The surface this binder covers is a helix face, where acidic side chains lie among small hydrophobic ones and an arginine, together with a neighbouring strand and loops. It belongs to a DUF1508 domain-containing protein from Hyphomicrobiales, and the binder is an antibody Fv. All structures and binding outcomes here are computed predictions, and none has been measured.

Target sequence: MVSMIVFKPNPHALRVTPSAKEPGRFDWSIARDGVVVRQSVRSFGSEGASEADGDVAFREITARWQSAR

Starting design: VH: EVQLVQSGAEVKKPGESLKISCKGSGYDVTTYWIGWVRQMPGKGLEWMGDILLLVSATTYSEKFKVQVTISADKSISTAYLQWSSLKASDTAMYYCAREKFFRESLGLYVLDYWGQGTLVTVSS VL: DIVMTQTPLSLSVTPGQPASISCRSSQSLLYIGDNNGLHWYLQKPGQSPQLLIYKASNRFSGVPDRFSGSGSGTDFTLKISRVEAEDVGVYYCSQGTYFPFTFGQGTKVEIK

Predicted starting complex, target first:
């Protein structure tokens, strides 16, 4: 019998950083256990906008992770 | 001052459509999710889903996904909750609320500011 | 869905006396950095819910210090050190860690 009780916290982290490609703008990335698994495809004019866009991806990634558990 | 102002009370018959609104002010409304919460008469609170106005991204509770549509018009900082065909069981108070995301606490959300509520009464 | 269970479902409290409300989640709400996605709301009679405590123990802006929250994982407590007449209403715990967000059944607090 294989029974898996998963009590590990969500391993994903969202980061918002200044864009290296576009000074004055902001990018986001999402890491899983410290390894980047997704990044913004465009930059944003504020940290808030970048965070909001990144949060959409964060919800998608964590929902898939939860359903695959 | 953060404010969420909802449209007024509605009295409807079964089968009619309805769209209620929630307008945010006092902050950058487009970069926060706005959630919808139902409270049936004499009952507790049920989260229905939310929308991020910036890109019109939505999340639905599975219970409500087929029953309602959540939409927005970011040019007027307004989120909407709508039914195509109301049922008597849709009679409830409906609240909108701003959802705050905690960067330091990855993936945690709280409903920090609430609208005044919209009472929807559906009776034949 | 994560089930949030509150006890008691109602309290009748003499003014000036303490009150304590328990909330239990069906799954751990503990997150990285010892953060718990557990929140407390008060719905006063005829009003919208208002945030009291976020992330288990943090008082929201304007909330009196007689309100305190504690707990971690699956067991959480809201305490009111001295209940006042304005504290009457229904208290809800809620989790904001996993979708869909869910609420406890509510605890009605009354003054006797």
């Amino acid at each position: 019998m294989v029974s898996m009780i998963v009590f590990k916290p969500n391993p994903h982290a969202l980061r918002v950083t200044p864009s290296a490609k576009e000074p004055g703008r902001f990018d986001w990335s999402i890491a899983r256990d410290g390894v980047v698994v997704r990044q913004s495809v465009r930059s944003f004019g504020s940290e808030g906008a970048s965070e909001a866009d990144g949060d959409v991806a964060f919800r998608e990634i964590t929902a898939r992770w939860q359903s695959a558990r | 001052e953060v404010q969420l102002v909802q449209s007024g009370a509605e009295v409807k018959k079964p089968g009619e459509s309805l769209k209620i609104s929630c307008k945010g002010s006092g902050y950058d409304v487009t970069t926060y999710w706005i959630g919808w919460v139902r409270q049936m008469p004499g009952k507790g609170l049920e989260w229905m889903g939310d929308i991020l106005l910036l890109v019109s991204a939505t999340t639905y509770s599975e219970k409500f996904k087929v029953q309602v549509t959540i939409s927005a018009d970011k040019s007027i900082s307004t989120a909407y909750l709508q039914w195509s065909s109301l049922k008597a069981s849709d009679t409830a108070m409906y609240y909108c609320a701003r959802e705050k995301f905690f960067r330091e606490s990855l993936g945690l959300y709280v409903l920090d500011y609430w609208g005044q509520g919209t009472l929807v009464t559906v009776s034949s | 869905d994560i089930v949030m269970t509150q006890t008691p479902l109602s309290l009748s409290v003499t003014p000036g006396q303490p009150a304590s409300i328990s909330c239990r989640s069906s799954q751990s709400l503990l997150y990285i950095g010892d953060n718990n996605g557990l929140h407390w709301y008060l719905q006063k009679p005829g009003q919208s819910p208002q945030l009291l405590i976020y992330k288990a123990s943090n008082r929201f802006s304007g909330v009196p210090d007689r309100f305190s929250g504690s707990g971690s994982g699956t067991d959480f407590t809201l305490k009111i050190s001295r209940v006042e007449a304005e504290d009457v209403g229904v208290y809800y715990c809620s989790q904001g860690t996993y979708f869909p967000f869910t609420f406890g059944q509510g605890t009605k607090v009354e003054i006797k």

Numbering runs sequentially along each chain. Binder residues are marked VH or VL, and unmarked residues belong to the target. Each candidate is compared with the current lead, initially the starting design.

What follows from changing VH tryptophan 33 to aspartate and VH leucine 52 to methionine? The candidate is predicted to bind far worse and cannot be placed reliably on the target. In the current lead, VH Trp33 hydrogen-bonds to Asp55 and rests against Val56 and Arg59, while VH Leu52 touches Ala52. Trading the ring for a negative charge beside Asp55 is a plausible cause, though the replacements are not tested separately.

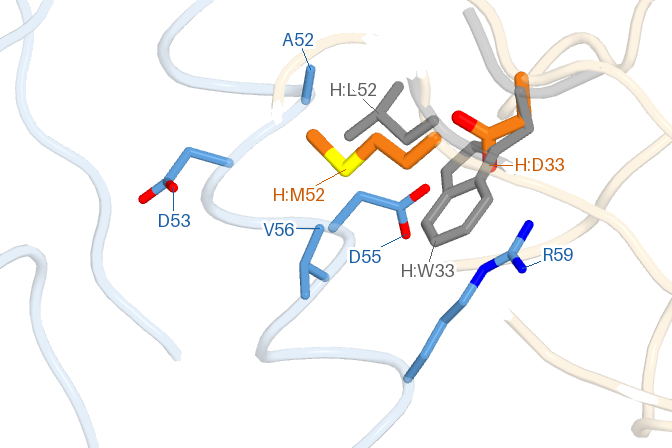
VH tryptophan 33 to aspartate and VH leucine 52 to methionine are laid onto the earlier pose, with old side chains gray, new ones orange and target residues, including Ala52, Asp55 and Arg59, blue. Each close-up shows one of several predicted models, with close polar atoms joined by dashes; the text goes by what most predictions agree on, which may be fewer bonds.

Does changing VL tyrosine 98 to glutamate matter? Predicted binding stays about the same. The glutamate keeps the tyrosine's contact with Gln66 and adds a salt bridge to Arg69, but this brings no evident benefit here, and the starting design remains the current lead.

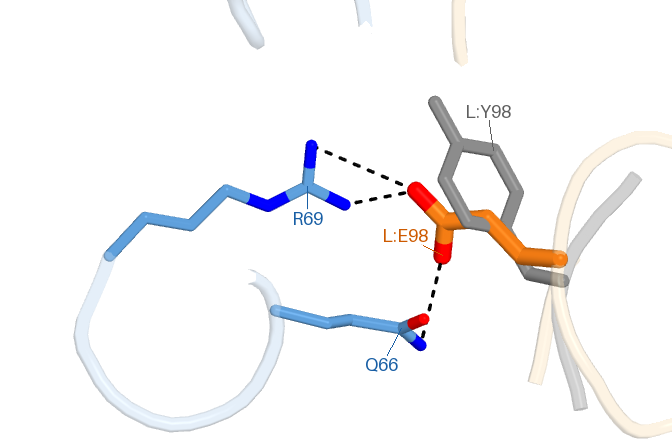
VL tyrosine 98 to glutamate is shown with Gln66 and Arg69.

How does VH valine 55 to arginine fare? It is predicted to boost binding and is carried forward. The valine only grazes Val56, whereas the longer arginine lies against it and forms a salt bridge with Asp53. Both reach and positive charge probably suit this acidic stretch of helix.

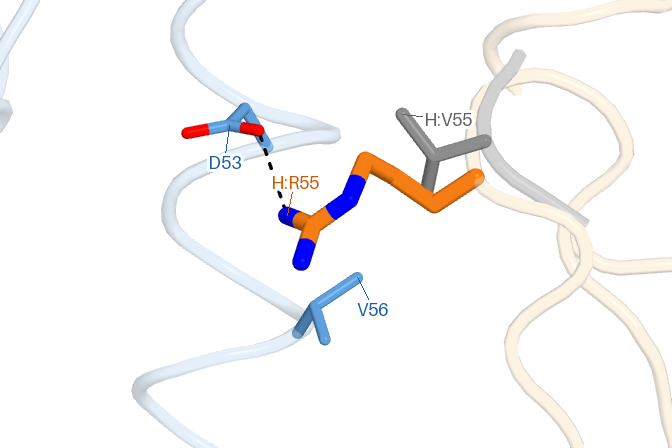
VH valine 55 to arginine appears beside Asp53 and Val56.

What about VH aspartate 50 to glutamate together with VH tyrosine 109 to aspartate? The pair is predicted to diminish binding sharply, leaving no dependable model of the complex. In the current lead, VH Asp50 forms a salt bridge with Arg59, and VH Tyr109 lies against Asp55 and Arg59, hydrogen-bonding to both. A longer acid may fit Arg59 poorly, and an aspartate replacing the ring may repel Asp55.

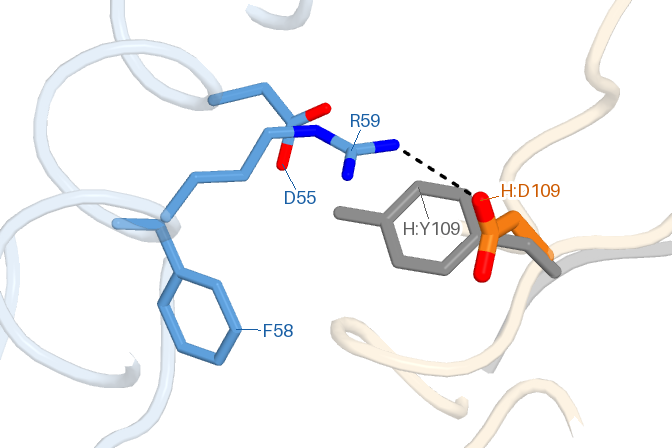
VH tyrosine 109 to aspartate is drawn with Asp55, Phe58 and Arg59.

What comes of pairing VH tryptophan 33 to phenylalanine with VH arginine 103 to lysine? This candidate is predicted to bind much worse. VH Phe33 touches Asp55 and Arg59 but lacks the ring nitrogen that donates a hydrogen bond to Asp55, and it loses Val56. VH Lys103 still touches Glu51, while its salt bridge shifts from there to Glu47. Both replacements are conservative, yet either could be costly.

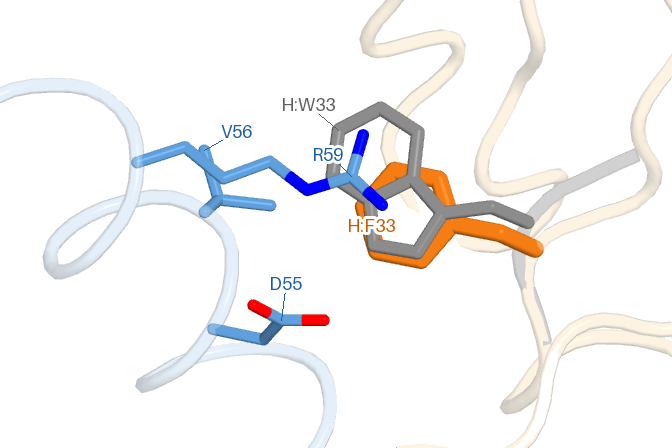
VH tryptophan 33 to phenylalanine is seen with Asp55, Val56 and Arg59.

What does VL tyrosine 98 to glutamate do now that VH Arg55 is present? The candidate is predicted to bind better and becomes the current lead. The glutamate exchanges the tyrosine's packing against Gln66 for a salt bridge with Arg69, and elsewhere VH Arg103 gains contact with Leu14. Charge pairing may help, but the same bridge forms in the earlier candidate, so it cannot alone explain the different outcome.

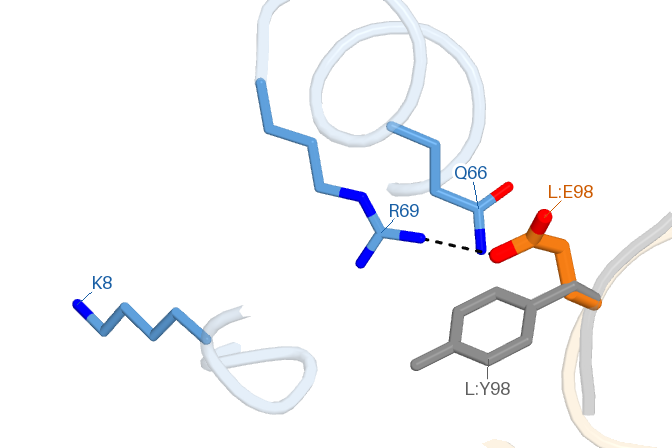
VL tyrosine 98 to glutamate is shown among Lys8, Gln66 and Arg69.

What is the effect of VH glycine 107 to isoleucine, in CDR-H3? It is predicted to diminish binding. The glycine hardly reaches Phe58, while the isoleucine presses against both Phe58 and Asn10. Added contact does not explain the loss; perhaps the loop needs glycine's backbone freedom.

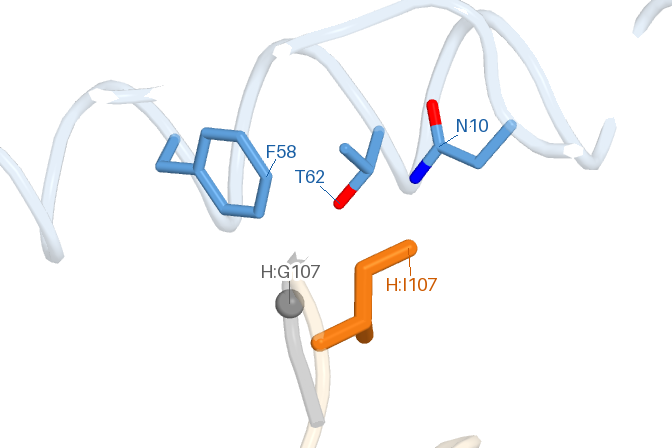
VH glycine 107 to isoleucine appears with Asn10, Phe58 and Thr62.

Does VH leucine 52 to isoleucine make a difference? The candidate is predicted to bind worse. Either side chain meets Ala52, and the candidate even adds contact between VH Thr31 and Ala52 and a hydrogen bond between VL Glu98 and Gln66. The contacts leave this result unexplained, although branching nearer the backbone may fit CDR-H2 less well.

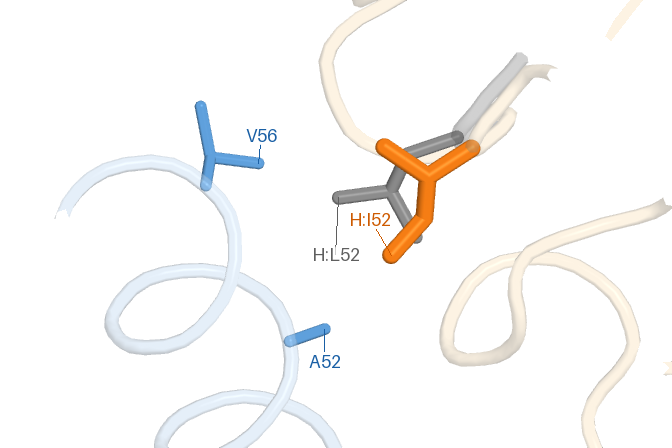
VH leucine 52 to isoleucine is drawn beside Ala52 and Val56.

How do VH threonine 31 to tyrosine and VH arginine 103 to tyrosine fare together? They are predicted to diminish binding greatly. VH Tyr31 covers Gly48 and Ala49 as the threonine does. VH Tyr103 still meets Leu14 and Glu51 but loses Val16 and the salt bridge to Glu51. The missing charge is a likely contributor, and new contacts of VH Trp33 with Asp55 and the VL Phe99 backbone with Gln66 do not compensate.

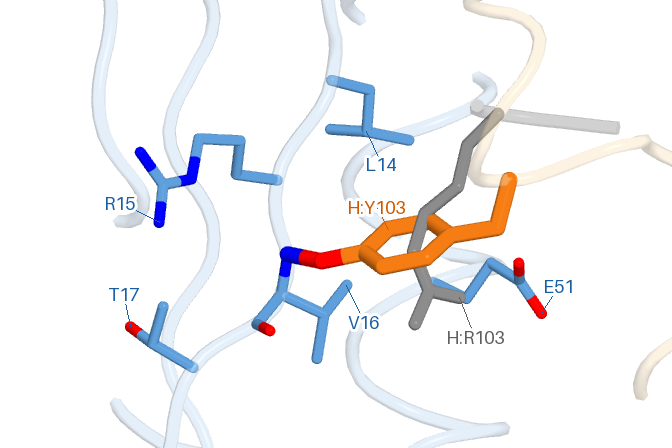
VH arginine 103 to tyrosine is shown with target residues including Leu14, Val16 and Glu51.

What happens with VH tryptophan 33 to glutamine alone? The candidate is predicted to bind far worse, and its position on the target is uncertain. Glutamine can donate a hydrogen bond, as tryptophan does to Asp55, but has no broad ring to lay against Val56 and Arg59. A donor by itself seems insufficient.

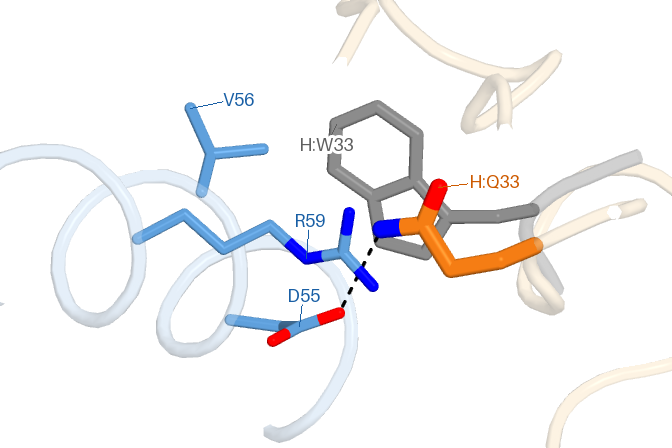
VH tryptophan 33 to glutamine appears with Asp55, Val56 and Arg59.

What results from VH glutamate 99 to valine plus VL leucine 30 to tyrosine? Together they are predicted to boost binding, and both are kept. VH Val99 gives up a salt bridge and only brushes Arg59, which also loses its hydrogen bond with VH Tyr109. VL Tyr30, like the leucine, scarcely meets Pro9. These contacts do not account for the gain, and neither replacement can be credited alone.

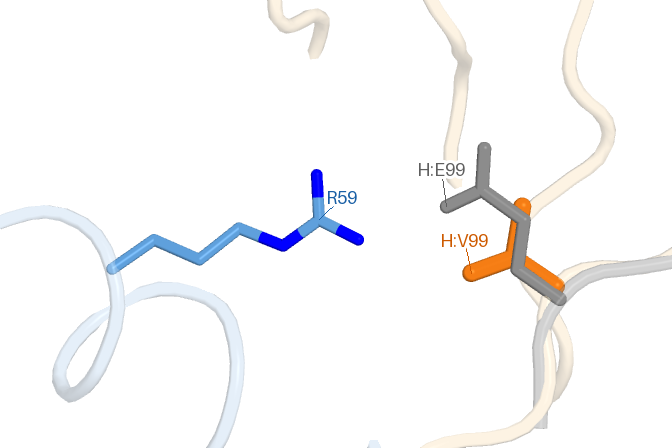
VH glutamate 99 to valine is seen next to Arg59.

And VH arginine 103 to isoleucine? This candidate is predicted to bind much worse. The isoleucine still touches Glu51 but loses the salt bridge and the reach to Leu14 and Val16. Elsewhere VH Arg55 slips off Val56, while the VL Phe99 backbone gains a hydrogen bond to Gln66. The result suggests that this acidic patch favors a long, positive side chain.

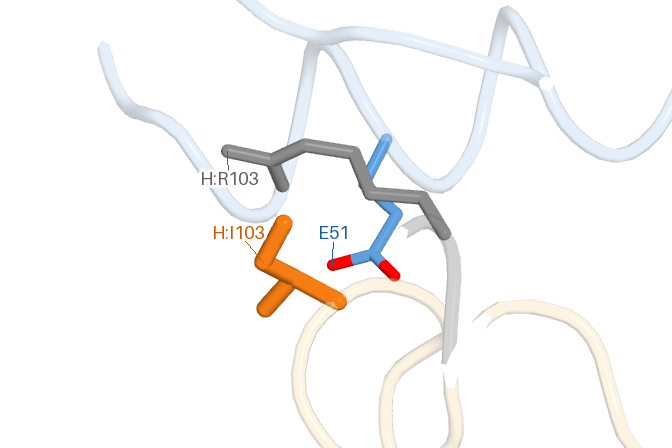
VH arginine 103 to isoleucine is shown by Glu51, with the old binder laid onto the new pose.

What do VH phenylalanine 101 to tryptophan and VL tyrosine 31 to tryptophan do jointly? They are predicted to diminish binding. VH Trp101 retains Leu14 and Glu51 but loses Asp55 and Phe58, and VH Arg103 leaves Leu14. VL Trp31 meets Asn10 as the tyrosine does. Either larger ring may be awkward to accommodate.

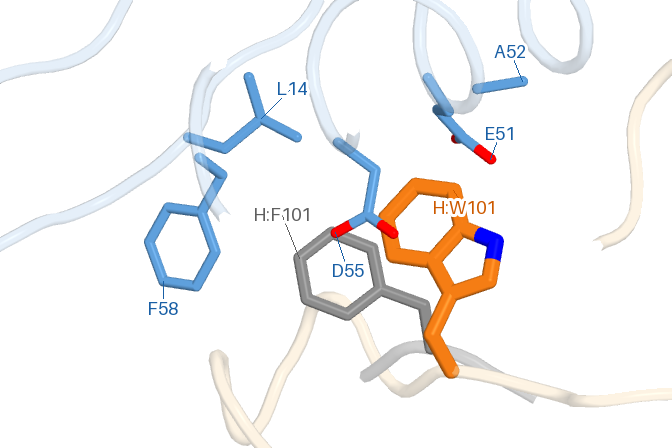
VH phenylalanine 101 to tryptophan is drawn with Leu14, Glu51, Ala52, Asp55 and Phe58.

How does the design respond to VH leucine 52 to glutamate? It is predicted to bind far worse, with no trustworthy bound arrangement. The leucine offers a hydrophobic surface to Ala52. Glutamate would bring a negative charge to that spot, near Asp53, where burial and repulsion probably both work against it.

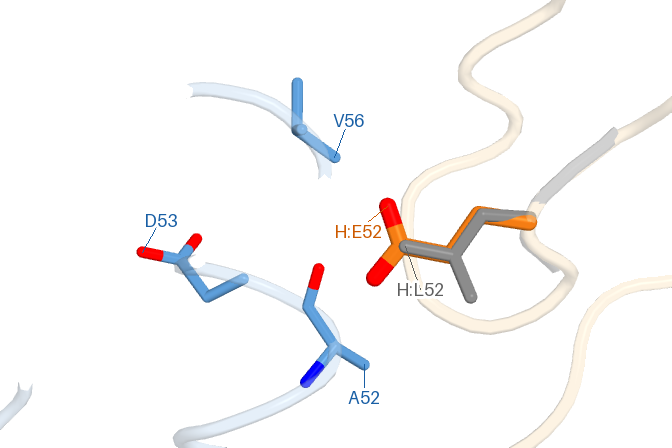
VH leucine 52 to glutamate is laid onto the earlier pose beside Ala52, Asp53 and Val56.

What about VL phenylalanine 99 to aspartate, in CDR-L3? This replacement is predicted to diminish binding severely. The ring's packing against Arg59 gives way to a salt bridge, while VH Thr59 gains packing against Arg59 and VH Arg103 loses Leu14. Since Arg59 already pairs with VH Asp50, aromatic cover may be worth more than another acid.

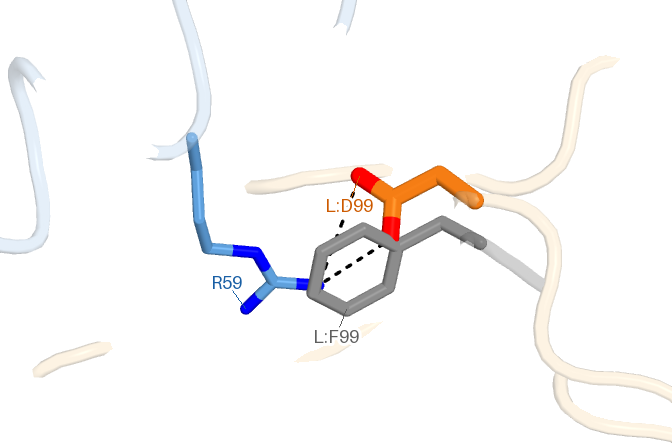
VL phenylalanine 99 to aspartate appears beside Arg59.

What follows from VH phenylalanine 101 to threonine? The candidate is predicted to bind better and takes over as the current lead. The threonine keeps Glu51 but lets go of Leu14, Asp55 and Phe58. VH Leu106 now settles against Leu14 and Glu51, and VH Arg103 trades its packing against Leu14, Val16 and Glu51 for a salt bridge with Glu47. A smaller residue may let CDR-H3 seat more comfortably, consistent with the poorer candidate carrying tryptophan here.

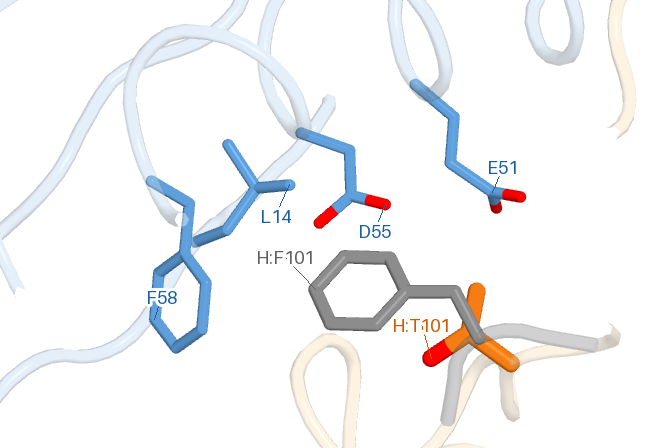
VH phenylalanine 101 to threonine is shown with Leu14, Glu51, Asp55 and Phe58.

How does VH tryptophan 33 to isoleucine turn out? It is predicted to diminish binding greatly. The isoleucine only skims Asp55 and Arg59, losing the hydrogen bond and the Val56 contact, and VL Glu98 loses its hydrogen bond to Gln66. VH Leu106 reaches Arg15 and VH Tyr109 regains its hydrogen bond to Arg59, without making up the difference. Hydrophobicity alone appears no substitute for tryptophan.

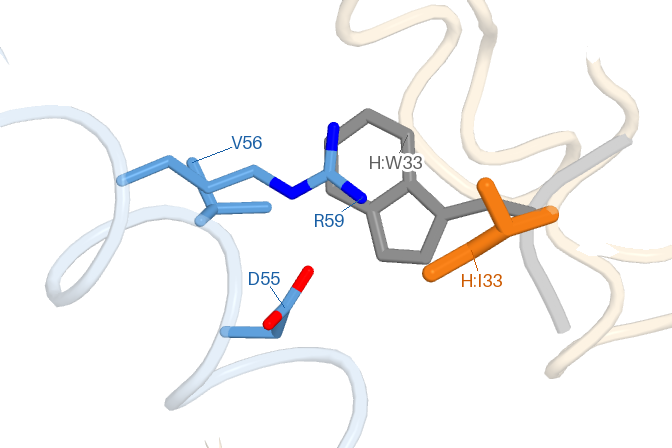
VH tryptophan 33 to isoleucine is drawn with Asp55, Val56 and Arg59.

Does VL glutamine 27 to methionine alter the picture? Predicted binding is essentially unchanged, so the glutamine stays. Both side chains lie against Phe7, suggesting that their similar length matters more here than their polarity.

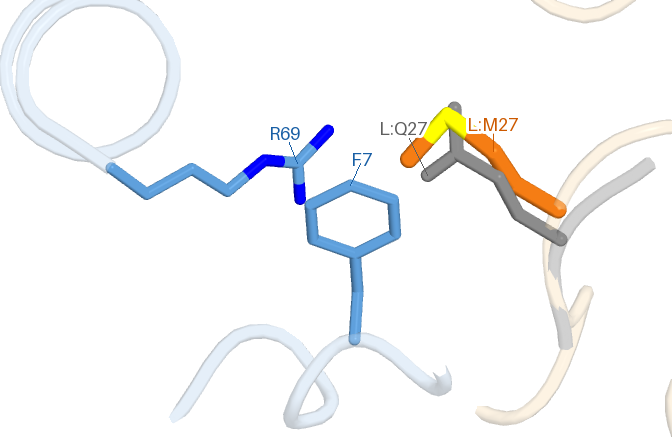
VL glutamine 27 to methionine appears with Phe7 and Arg69.

The best design overall combines VH valine 55 to arginine, VH glutamate 99 to valine, VH phenylalanine 101 to threonine, VL leucine 30 to tyrosine and VL tyrosine 98 to glutamate. It is predicted to bind far better than the starting design, and its interface is modelled with confidence.

Final design: VH: EVQLVQSGAEVKKPGESLKISCKGSGYDVTTYWIGWVRQMPGKGLEWMGDILLLRSATTYSEKFKVQVTISADKSISTAYLQWSSLKASDTAMYYCARVKTFRESLGLYVLDYWGQGTLVTVSS VL: DIVMTQTPLSLSVTPGQPASISCRSSQSLYYIGDNNGLHWYLQKPGQSPQLLIYKASNRFSGVPDRFSGSGSGTDFTLKISRVEAEDVGVYYCSQGTEFPFTFGQGTKVEIK

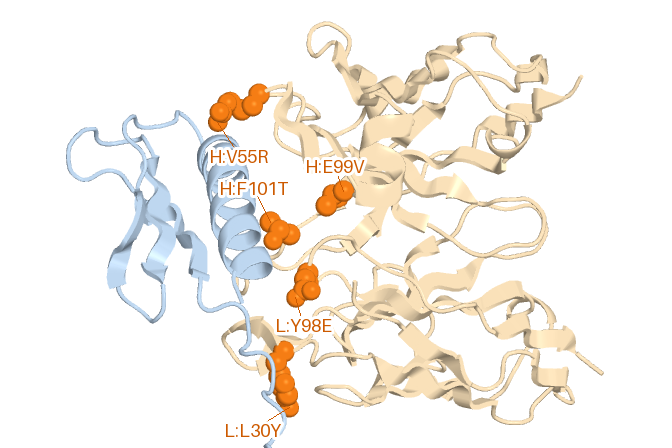
The whole final complex shows the target in pale blue and the binder in pale orange, with side chains that differ from the start as orange spheres.

The predictions favor a binder centred on the helix around Asp55, Val56 and Arg59. VH Trp33 supplies both a broad ring and a hydrogen bond, and every candidate lacking it fares far worse. VL Phe99 gives Arg59 aromatic cover, alongside VH Tyr109 and the acidic VH Asp50, which are tested only as a pair. Against Ala52, VH Leu52 is preferred even to isoleucine.

Around that centre, the predictions favor complementary charges: VH Arg55 for Asp53, VH Arg103 for Glu47 or Glu51 and, with VH Arg55 present, VL Glu98 for Arg69. Within CDR-H3 they favor the small VH Thr101 and VH Gly107, while VH Val99 is supported only together with VL Tyr30. The replacements to avoid are those that add bulk at those small residues, remove the charge of VH Arg103, or put acids in place of the central rings and leucine, even where a new salt bridge could form.